# Designing a minibinder against an EthD domain-containing protein

## The target and its site

Our target was an EthD domain-containing protein from the fungus Apiospora, possibly just one domain of it. Every structure here was modelled, and every verdict on binding was computed from the modelled interfaces; nothing was measured.

Target sequence: MLIAYPATSIFNSTYYLTNHVPAVAKAWKPYGLTGYRALQPRAGSGSDPYVVIFEAEWPDMDAINDMLTRTPAEEKKRFEEDEKKFTNKAPVVWFMGVGAQG

The site had two main faces. One was helical and largely greasy, with Met61, Ile64, Asn65, Met67 and Leu68, and with Lys76, Phe79, Glu80 and Glu83 further along. The other ran from Ala90 and Pro91 through the strand residues Val92, Val93 and Trp94 to Phe95.

The binder was an 83-residue helical minibinder.

Starting binder sequence: SNSEESKEGYRKMIKELLEAVDNGEDIRKVIEKLLKDGSLERAENLLEQAQEVSQEEGFSYRLMLIIFNIQQYIEELKEAQAQ

Predicted starting complex, target first:
Amino acid sequence: MLIAYPATSIFNSTYYLTNHVPAVAKAWKPYGLTGYRALQPRAGSGSDPYVVIFEAEWPDMDAINDMLTRTPAEEKKRFEEDEKKFTNKAPVVWFMGVGAQG
Amino acid sequence: SNSEESKEGYRKMIKELLEAVDNGEDIRKVIEKLLKDGSLERAENLLEQAQEVSQEEGFSYRLMLIIFNIQQYIEELKEAQAQ
């Protein structure tokens, strides 16, 4: 699962990394989140298309479906409102399998 | 012109999918109904429009669920064509 915010976003990386990401990870762990990482452009690399790429690792697609359908409505709303605290643009979201890893 | 009319048609399907989410419907079955012909091209166009709607309206679990189900349907179509 990848969540990527466009490089054209007005983005508060400190809030995202220290407040939003830990809260989301805690909320997703009961549904089987096995790991995550947030990838940022290196300093001086001004051609990156995304300001941050968040990668969430899941055991299978059923775990993702459970998270999407069983998260309480109040919690969904809380995270959707929290989005507005760090970005002015919505992310792009992809659901993909691991083809290889090292 | 024609691409705008096609875009409008796919946007209408996404509105129907959003309503289906709100009503607790099986989103996969709604996608299959909307895309009866099993066209990979139409499914990919629907996905593109769902991503654009997400970028315009903001992040939501509703739109993530729709995108998730369209992507699973696309992967199934690709697997069927590869055999």
């Amino acid at each position: 699962m990848l969540i990527a915010y466009p490089a054209t976003s007005i983005f508060n990386s400190t809030y995202y990394l220290t407040n939003h990401v830990p809260a989301v990870a805690k909320a997703w762990k009961p549904y089987g989140l096995t790991g995550y990482r947030a990838l940022q452009p290196r300093a001086g690399s001004g051609s990156d298309p995304y300001v941050v790429i968040f990668e969430a690792e899941w055991p299978d697609m059923d775990a993702i479906n459970d998270m999407l359908t069983r998260t309480p409505a109040e919690e969904k709303k809380r995270f959707e409102e929290d989005e507005k605290k760090f970005t002015n643009k919505a992310p792009v979201v992809w659901f993909m399998g691991v083809g290889a890893q090292g | 012109s024609n691409s705008e009319e096609s875009k409008e048609g796919y946007r209408k399907m996404i509105k129907e999918l959003l309503e289906a989410v709100d009503n607790g419907e099986d989103i996969r079955k709604v996608i299959e109904k909307l895309l009866k012909d099993g066209s990979l091209e139409r499914a990919e166009n629907l996905l593109e429009q769902a991503q654009e709607v997400s970028q315009e309206e903001g992040f939501s679990y509703r739109l993530m669920l729709i995108i998730f189900n369209i992507q699973q349907y696309i992967e199934e179509l690709k697997e069927a064509q590869a055999q």

Most of its contacts came from its last helix. There, the binder's Tyr61 hydrogen-bonded to the target's Trp28 and packed around Met67 and Lys76, Leu65 sat on the target's Leu68 and Thr69, and Phe68 covered Met61, Ile64 and Phe95. Two glutamines, Gln51 and Gln71, used their side chains to hydrogen-bond to the target's backbone at Val93 and Phe95. Phe59, in the loop before that helix, lay against Glu80, Glu83 and Pro91.

## Round 1: F59H + Y61F

With F59H + Y61F, the binder was predicted to bind the target about as before, so the start remained the running best. His59 kept to Glu83 and Pro91, trading Glu80 for Ala90. Phe61 gave up the hydrogen bond to Trp28 but still packed on Met67, Lys76 and Glu80, and picked up Phe79. Both replacements were aromatic, which may be why little changed.

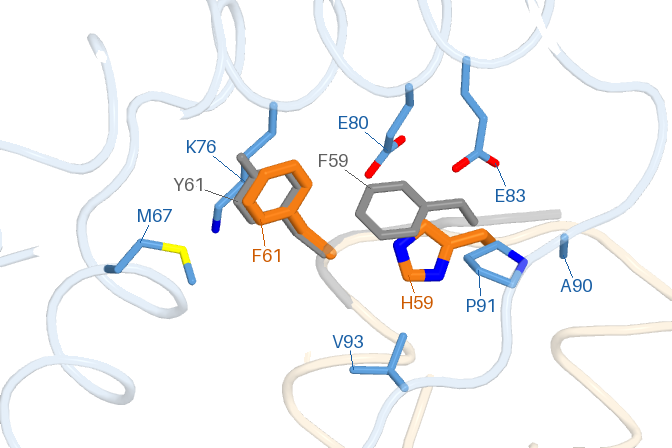
Close-up of F59H + Y61F, old side chains gray, new ones orange, and target residues including Met67, Lys76, Glu83 and Pro91 blue. In every panel, a dashed line is a polar contact in that particular model; the description keeps to bonds found in a majority of the models.

## Round 2: Y61F + N69W + I74V

What happened to predicted binding with Y61F + N69W + I74V was that it went up, and all three mutations were carried forward. Phe61 made the same exchange as in round 1. On the last helix, Asn69 had held no steady contact; Trp69 packed on the target's Asn65 and hydrogen-bonded to it. Residue 74 touched nothing before or after. The new tryptophan contact is a plausible source of the gain, but the three mutations were not separated.

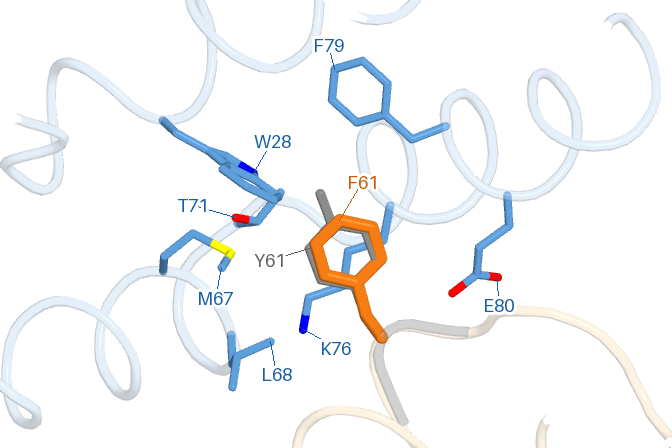
Close-up of Y61F, with the target's Trp28, Met67, Lys76, Phe79 and Glu80 drawn.

## Round 3: V21A + F61Y + Q71N

The model suggested that V21A + F61Y + Q71N left affinity about where it was, and none was kept. Tyr61 recovered its hydrogen bond to Trp28 and lost Phe79. Asn71, one carbon shorter than glutamine, still hydrogen-bonded to the backbone of Phe95. Residue 21, on the first helix, had no steady contact either way. The Trp28 hydrogen bond seems to add little that phenylalanine's packing doesn't match.

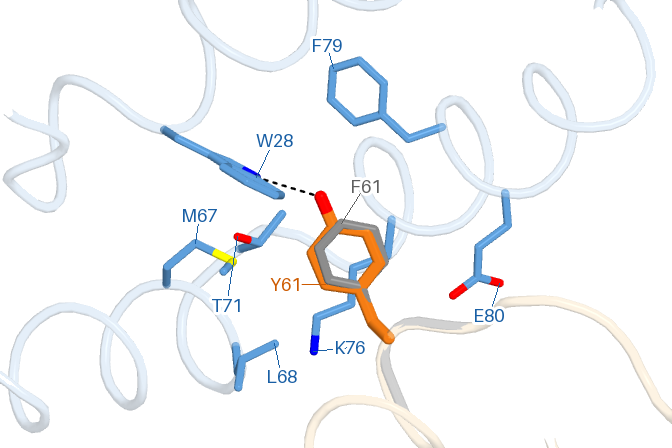
Close-up of F61Y, with the target's Trp28, Met67, Leu68, Thr71 and Phe79 drawn.

## Round 4: Q51P + F61Y + W69S

Consider Q51P + F61Y + W69S. Relative to the running best, predicted affinity was lowered by a large margin, and the mutations were dropped. Pro51 packed on Val92 but lost the hydrogen bond to Val93's backbone, since proline's side chain has no polar group to make one. Ser69 lost everything Trp69 had held at Asn65, and the binder's Leu65 slipped off Thr69. Tyrosine at 61 had been tolerated a round earlier, so suspicion falls on the other two, which can't be told apart.

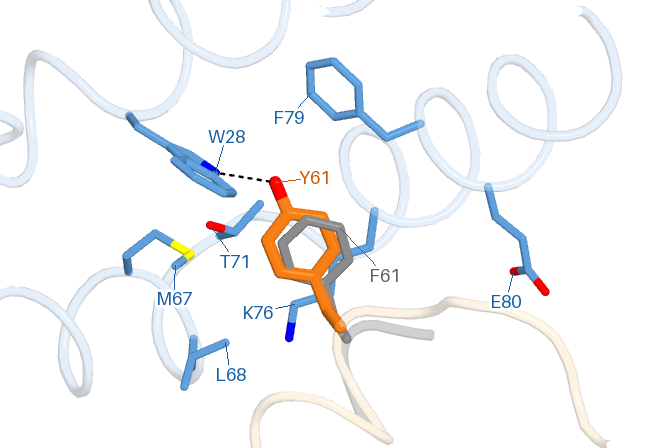
Close-up of F61Y in this combination, with the target's Trp28, Met67, Thr71, Lys76 and Phe79 drawn.

## Round 5: F59L + R62A + I67S

With F59L + R62A + I67S, the binder was predicted to bind less readily, and the running best stood. Leu59 kept Pro91 and reached Val93, but left Glu80 and Glu83. Ser67 only grazed Phe95, where Ile67 had grazed Val93 too. Residue 62 had no steady contact in either version. Gln51's hydrogen bond and Met64's packing, both at Val93, also disappeared. Loss of contact along that strand may explain the drop, though no single mutation can be blamed.

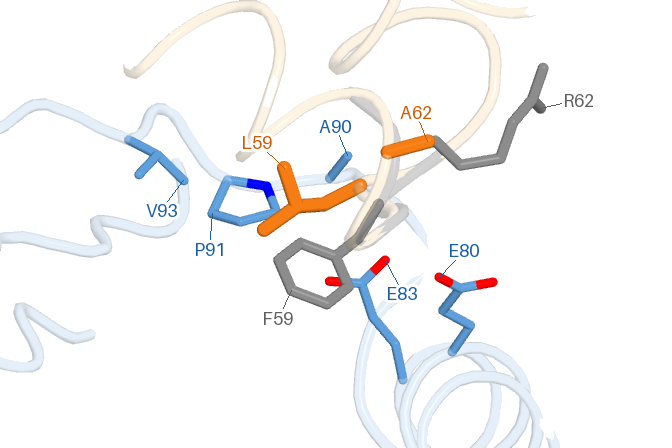
Close-up of F59L + R62A, with the target's Glu80, Glu83, Ala90, Pro91 and Val93 drawn.

## Round 6: F61V + L65E

What happened to predicted binding with F61V + L65E was that it went down sharply; neither mutation was kept. Phe61 had packed on Met67, Lys76, Phe79 and Glu80, and the binder's Leu65 on the target's Leu68 and Thr69. The model could no longer place either new side chain with confidence. Valine is small and has no ring, while glutamate brings charge to a greasy patch, so either could plausibly have hurt.

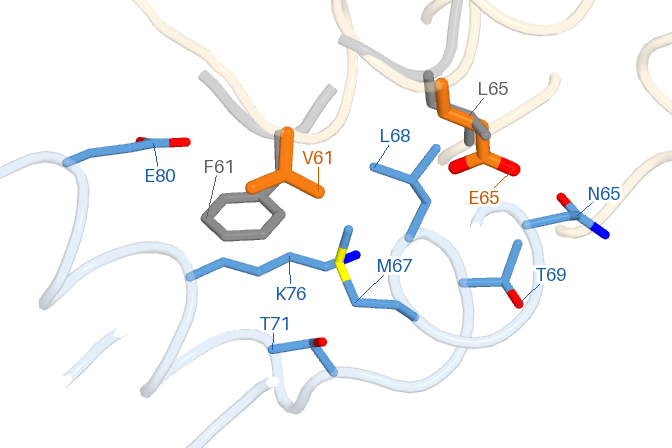
Close-up of F61V + L65E, with the target's Met67, Leu68, Thr69, Lys76 and Glu80 drawn.

## Round 7: Q51Y + S60H

The model suggested that Q51Y + S60H left affinity lower than before, so both were set aside. On paper they gained contacts: Tyr51 still hydrogen-bonded to Val93's backbone and also packed on Val92 and Val93, while His60, in the loop, packed on Glu80. The one listed loss was Gln72's packing on the target's Met61. The contacts don't really explain this result.

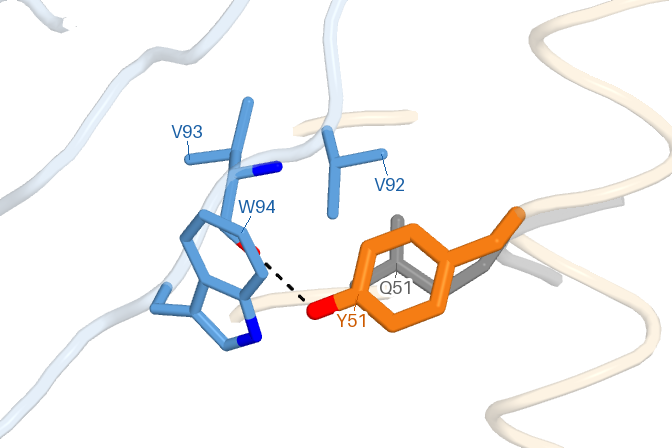
Close-up of Q51Y, with the target's Val92, Val93 and Trp94 drawn.

## Round 8: F59P

Consider F59P, on its own. Relative to the running best, predicted affinity was lowered, and Phe59 stayed. Pro59 held on to Glu83 and touched Ala90, but lost Glu80 and Pro91. Phe61 gained Leu68 and Thr71 without making up the difference. Proline is smaller and has no aromatic ring, which probably matters here, given that histidine had been tolerated.

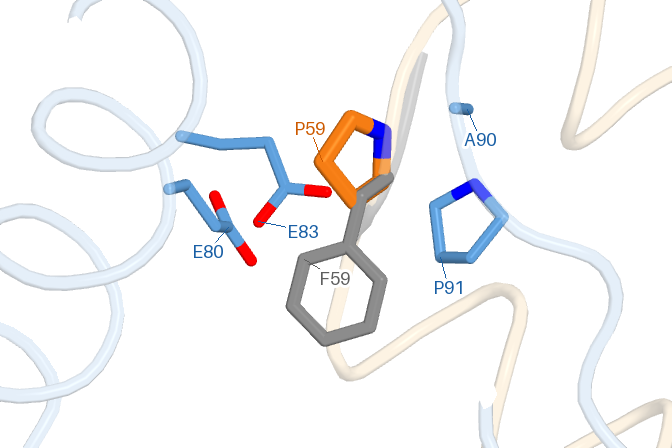
Close-up of F59P, with the target's Glu80, Glu83, Ala90 and Pro91 drawn.

## Round 9: F61M

With F61M, again a single mutation, the binder was predicted to bind far less readily, and Phe61 was retained. Met61 still packed on the target's Met67 and Lys76, added Leu68 and Thr71, and kept the backbone hydrogen bond to Glu80. It lost Phe79 and Glu80 as packing partners, and Gln72 came away from the target's Met61. Methionine is greasy and fairly large, so the missing feature may be the aromatic ring.

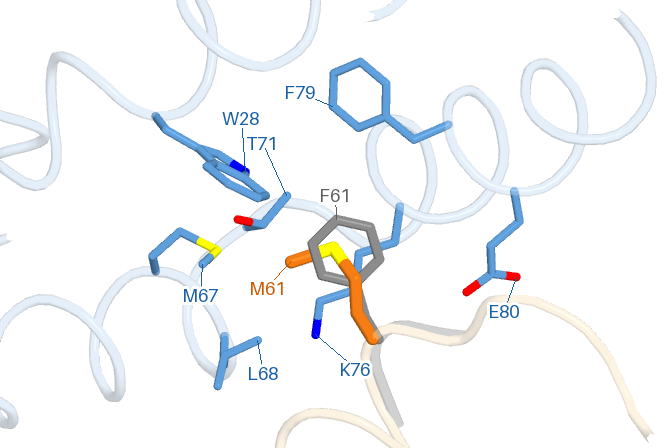
Close-up of F61M, with the target's Met67, Leu68, Thr71, Lys76 and Phe79 drawn.

## Round 10: Q55V + F59L + I67T

What happened to predicted binding with Q55V + F59L + I67T was that it went down by a wide margin, and nothing was carried forward. Val55, on the third helix, kept only a glancing touch on Ala90, where Gln55 had also brushed Pro91 and Val92. Leu59 again swapped the two glutamates for Val93, and Thr67 just grazed Phe95. Losing the ring at 59 may have contributed, but the three were not separated.

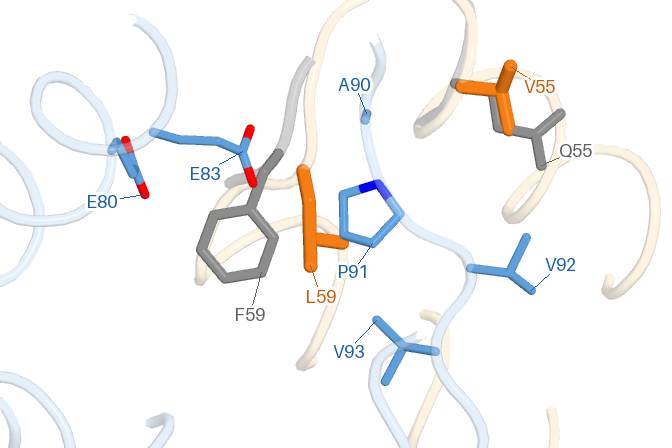
Close-up of Q55V + F59L, with the target's Glu80, Glu83, Pro91, Val92 and Val93 drawn.

## Round 11: F68L

The model suggested that F68L left affinity higher than before, and this single mutation joined the running best. The binder's Leu68 still packed on Met61, Ile64, Asn65 and Phe95, giving up only the target's own Leu68. Meanwhile Phe61 gained that target leucine, and Trp69 gained Met61. A smaller greasy side chain perhaps suited this patch better, leaving its neighbours more room.

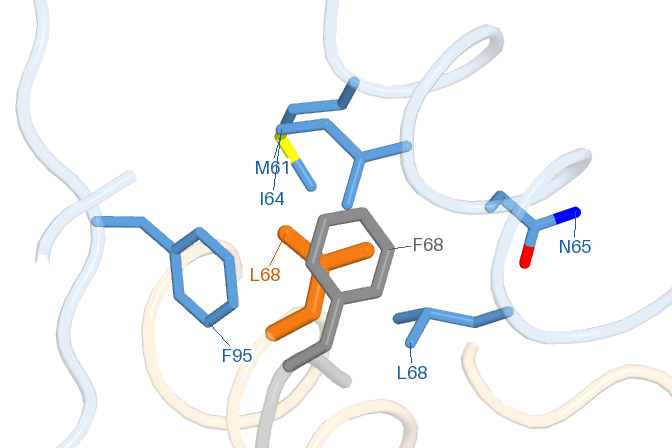
Close-up of F68L, with the target's Met61, Ile64, Asn65, Leu68 and Phe95 drawn.

## Round 12: L65R

Consider L65R. Relative to the running best, predicted affinity was lowered by a large margin, and Leu65 stayed. Arg65 kept packing on the target's Leu68 and Thr69 and even added a hydrogen bond to Thr69. The likely cost was a positive charge set against a greasy leucine, which the extra hydrogen bond didn't repay.

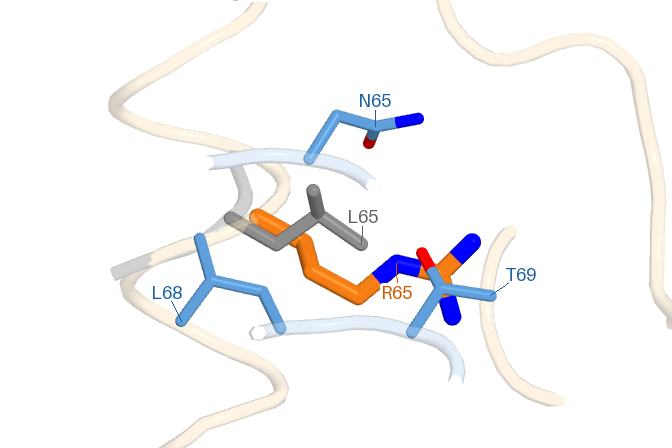
Close-up of L65R, with the target's Asn65, Leu68 and Thr69 drawn.

## Round 13: S6E + S54L

With S6E + S54L, the binder was predicted to bind more readily, and both mutations were carried forward. On the third helix, Ser54 had merely brushed Ala90 and Pro91; Leu54 packed on Val93, and Ile67 now did too. Residue 6 had no steady contact before or after. Greasy meeting greasy at Val93 is the natural reading, though S54L was not tested alone.

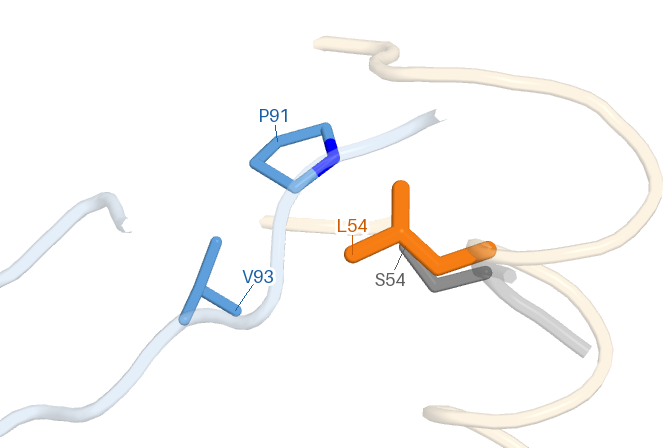
Close-up of S54L, with the target's Pro91 and Val93 drawn.

## Round 14: I31V + E75Q

What happened to predicted binding with I31V + E75Q was that it went up, and both were kept. Residue 31 sits on the second helix and residue 75 on the last, and neither had a steady target contact in either version. The contacts offer no explanation.

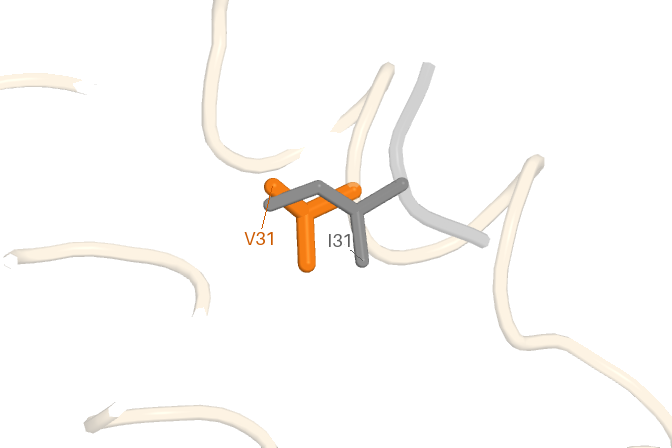
Close-up of I31V, with no target residue close enough to be drawn.

## Round 15: N2L + V53I

The model suggested that N2L + V53I left affinity about where it was, so neither was kept. Neither position, one near the start of the chain and one on the third helix, steadily touched the target. Leu54 gained Pro91, with no visible benefit.

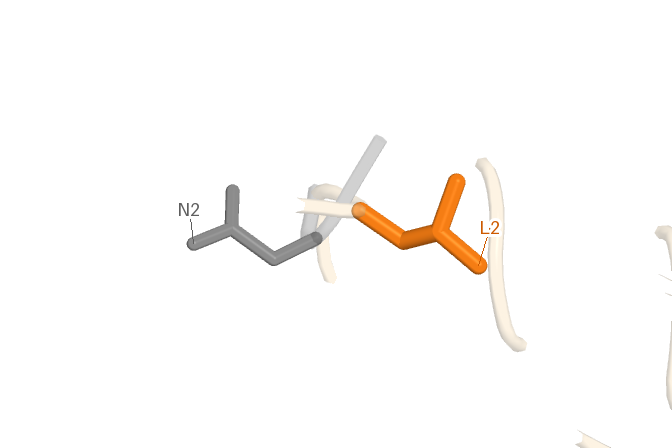
Close-up of N2L, with no target residue close enough to be drawn.

## Round 16: N23K + E41K

Consider N23K + E41K. Relative to the running best, predicted affinity was neither clearly raised nor lowered, and both were left out. These lysines, on the first and third helices, had no steady contact with the target, so their added positive charge had no obvious partner there.

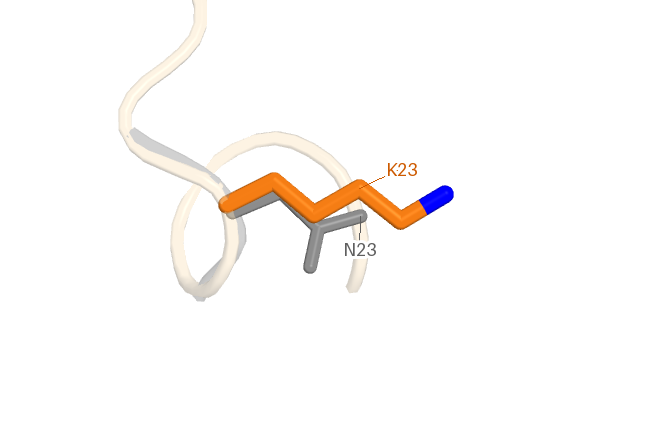
Close-up of N23K, with no target residue close enough to be drawn.

## Round 17: Q51I + F61S

With Q51I + F61S, the binder was predicted to bind far less readily, and both were rejected. Ile51 lost the hydrogen bond to Val93's backbone and barely grazed the strand. Ser61 kept only Lys76 from a set that had included Met67, Leu68, Thr71, Phe79 and Glu80. Serine is too small and polar to replace phenylalanine's packing, though Q51I may share the blame.

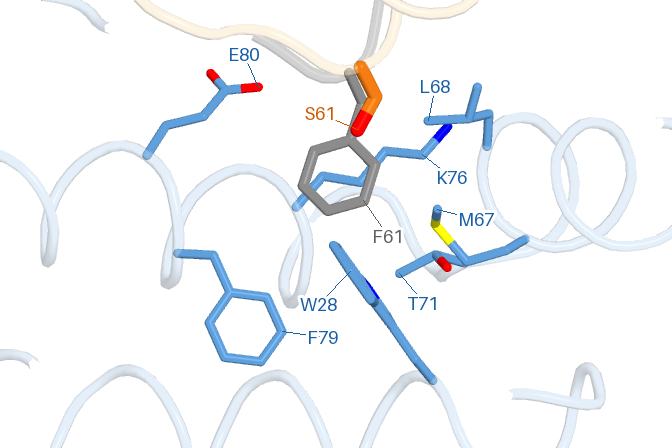
Close-up of F61S, with the target's Met67, Leu68, Thr71, Lys76 and Phe79 drawn.

## Round 18: I14V

What happened to predicted binding with I14V was that it stayed about put, and Ile14 remained. This first-helix position touched nothing on the target, and the mutation removed only one carbon.

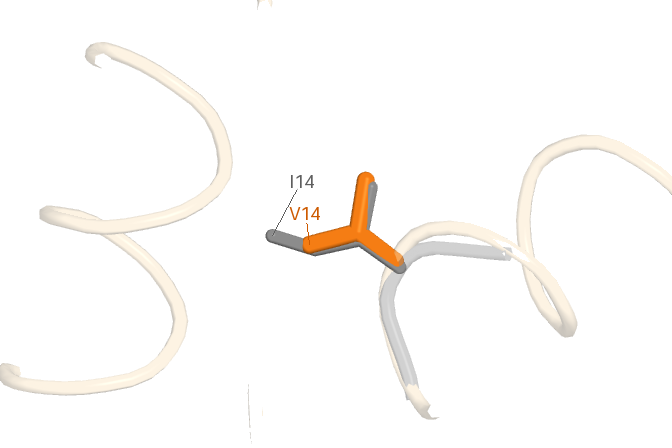
Close-up of I14V, with no target residue close enough to be drawn.

## The final design

The overall best was therefore the design from round 14, carrying S6E + I31V + S54L + Y61F + F68L + N69W + I74V + E75Q. It was predicted to bind far better than the start.

Final binder sequence: SNSEEEKEGYRKMIKELLEAVDNGEDIRKVVEKLLKDGSLERAENLLEQAQEVLQEEGFSFRLMLIILWIQQYVQELKEAQAQ

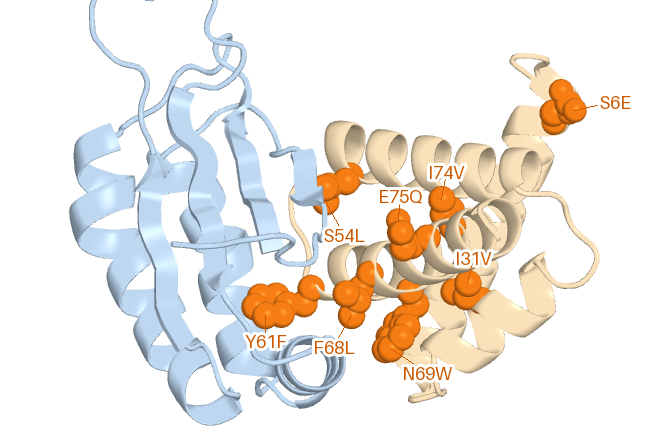
The whole final complex, target pale blue and binder pale orange, with side chains that differ from the start as orange spheres.

## What this target wants from a binder

The predictions favor an aromatic side chain at binder position 61, against Met67, Lys76 and Glu80. Phenylalanine and tyrosine looked interchangeable, while methionine alone fell far behind, and valine and serine failed in combinations. Position 59 also seems to favor a ring beside Glu83 and Pro91: proline alone did worse, and leucine appeared only in losing combinations.

Position 65 should stay greasy against the target's Leu68. Arginine alone was heavily penalized, and glutamate fared no better in a pair. At 68, leucine was favored over phenylalanine. Tryptophan at 69, by Asn65, and leucine at 54, by Val93, both arrived in winning combinations, so their credit is likely rather than settled.

Along the strand, glutamine at 51 is the safest choice for reaching Val93's backbone; proline, tyrosine and isoleucine all came with losses, though never alone. At 71, either glutamine or asparagine can reach the backbone of Phe95.

What to avoid, then, is charge at 65, and small or ringless side chains at 61 and 59. Away from the interface most mutations changed little, and the one pair that helped there did so for reasons the contacts don't show.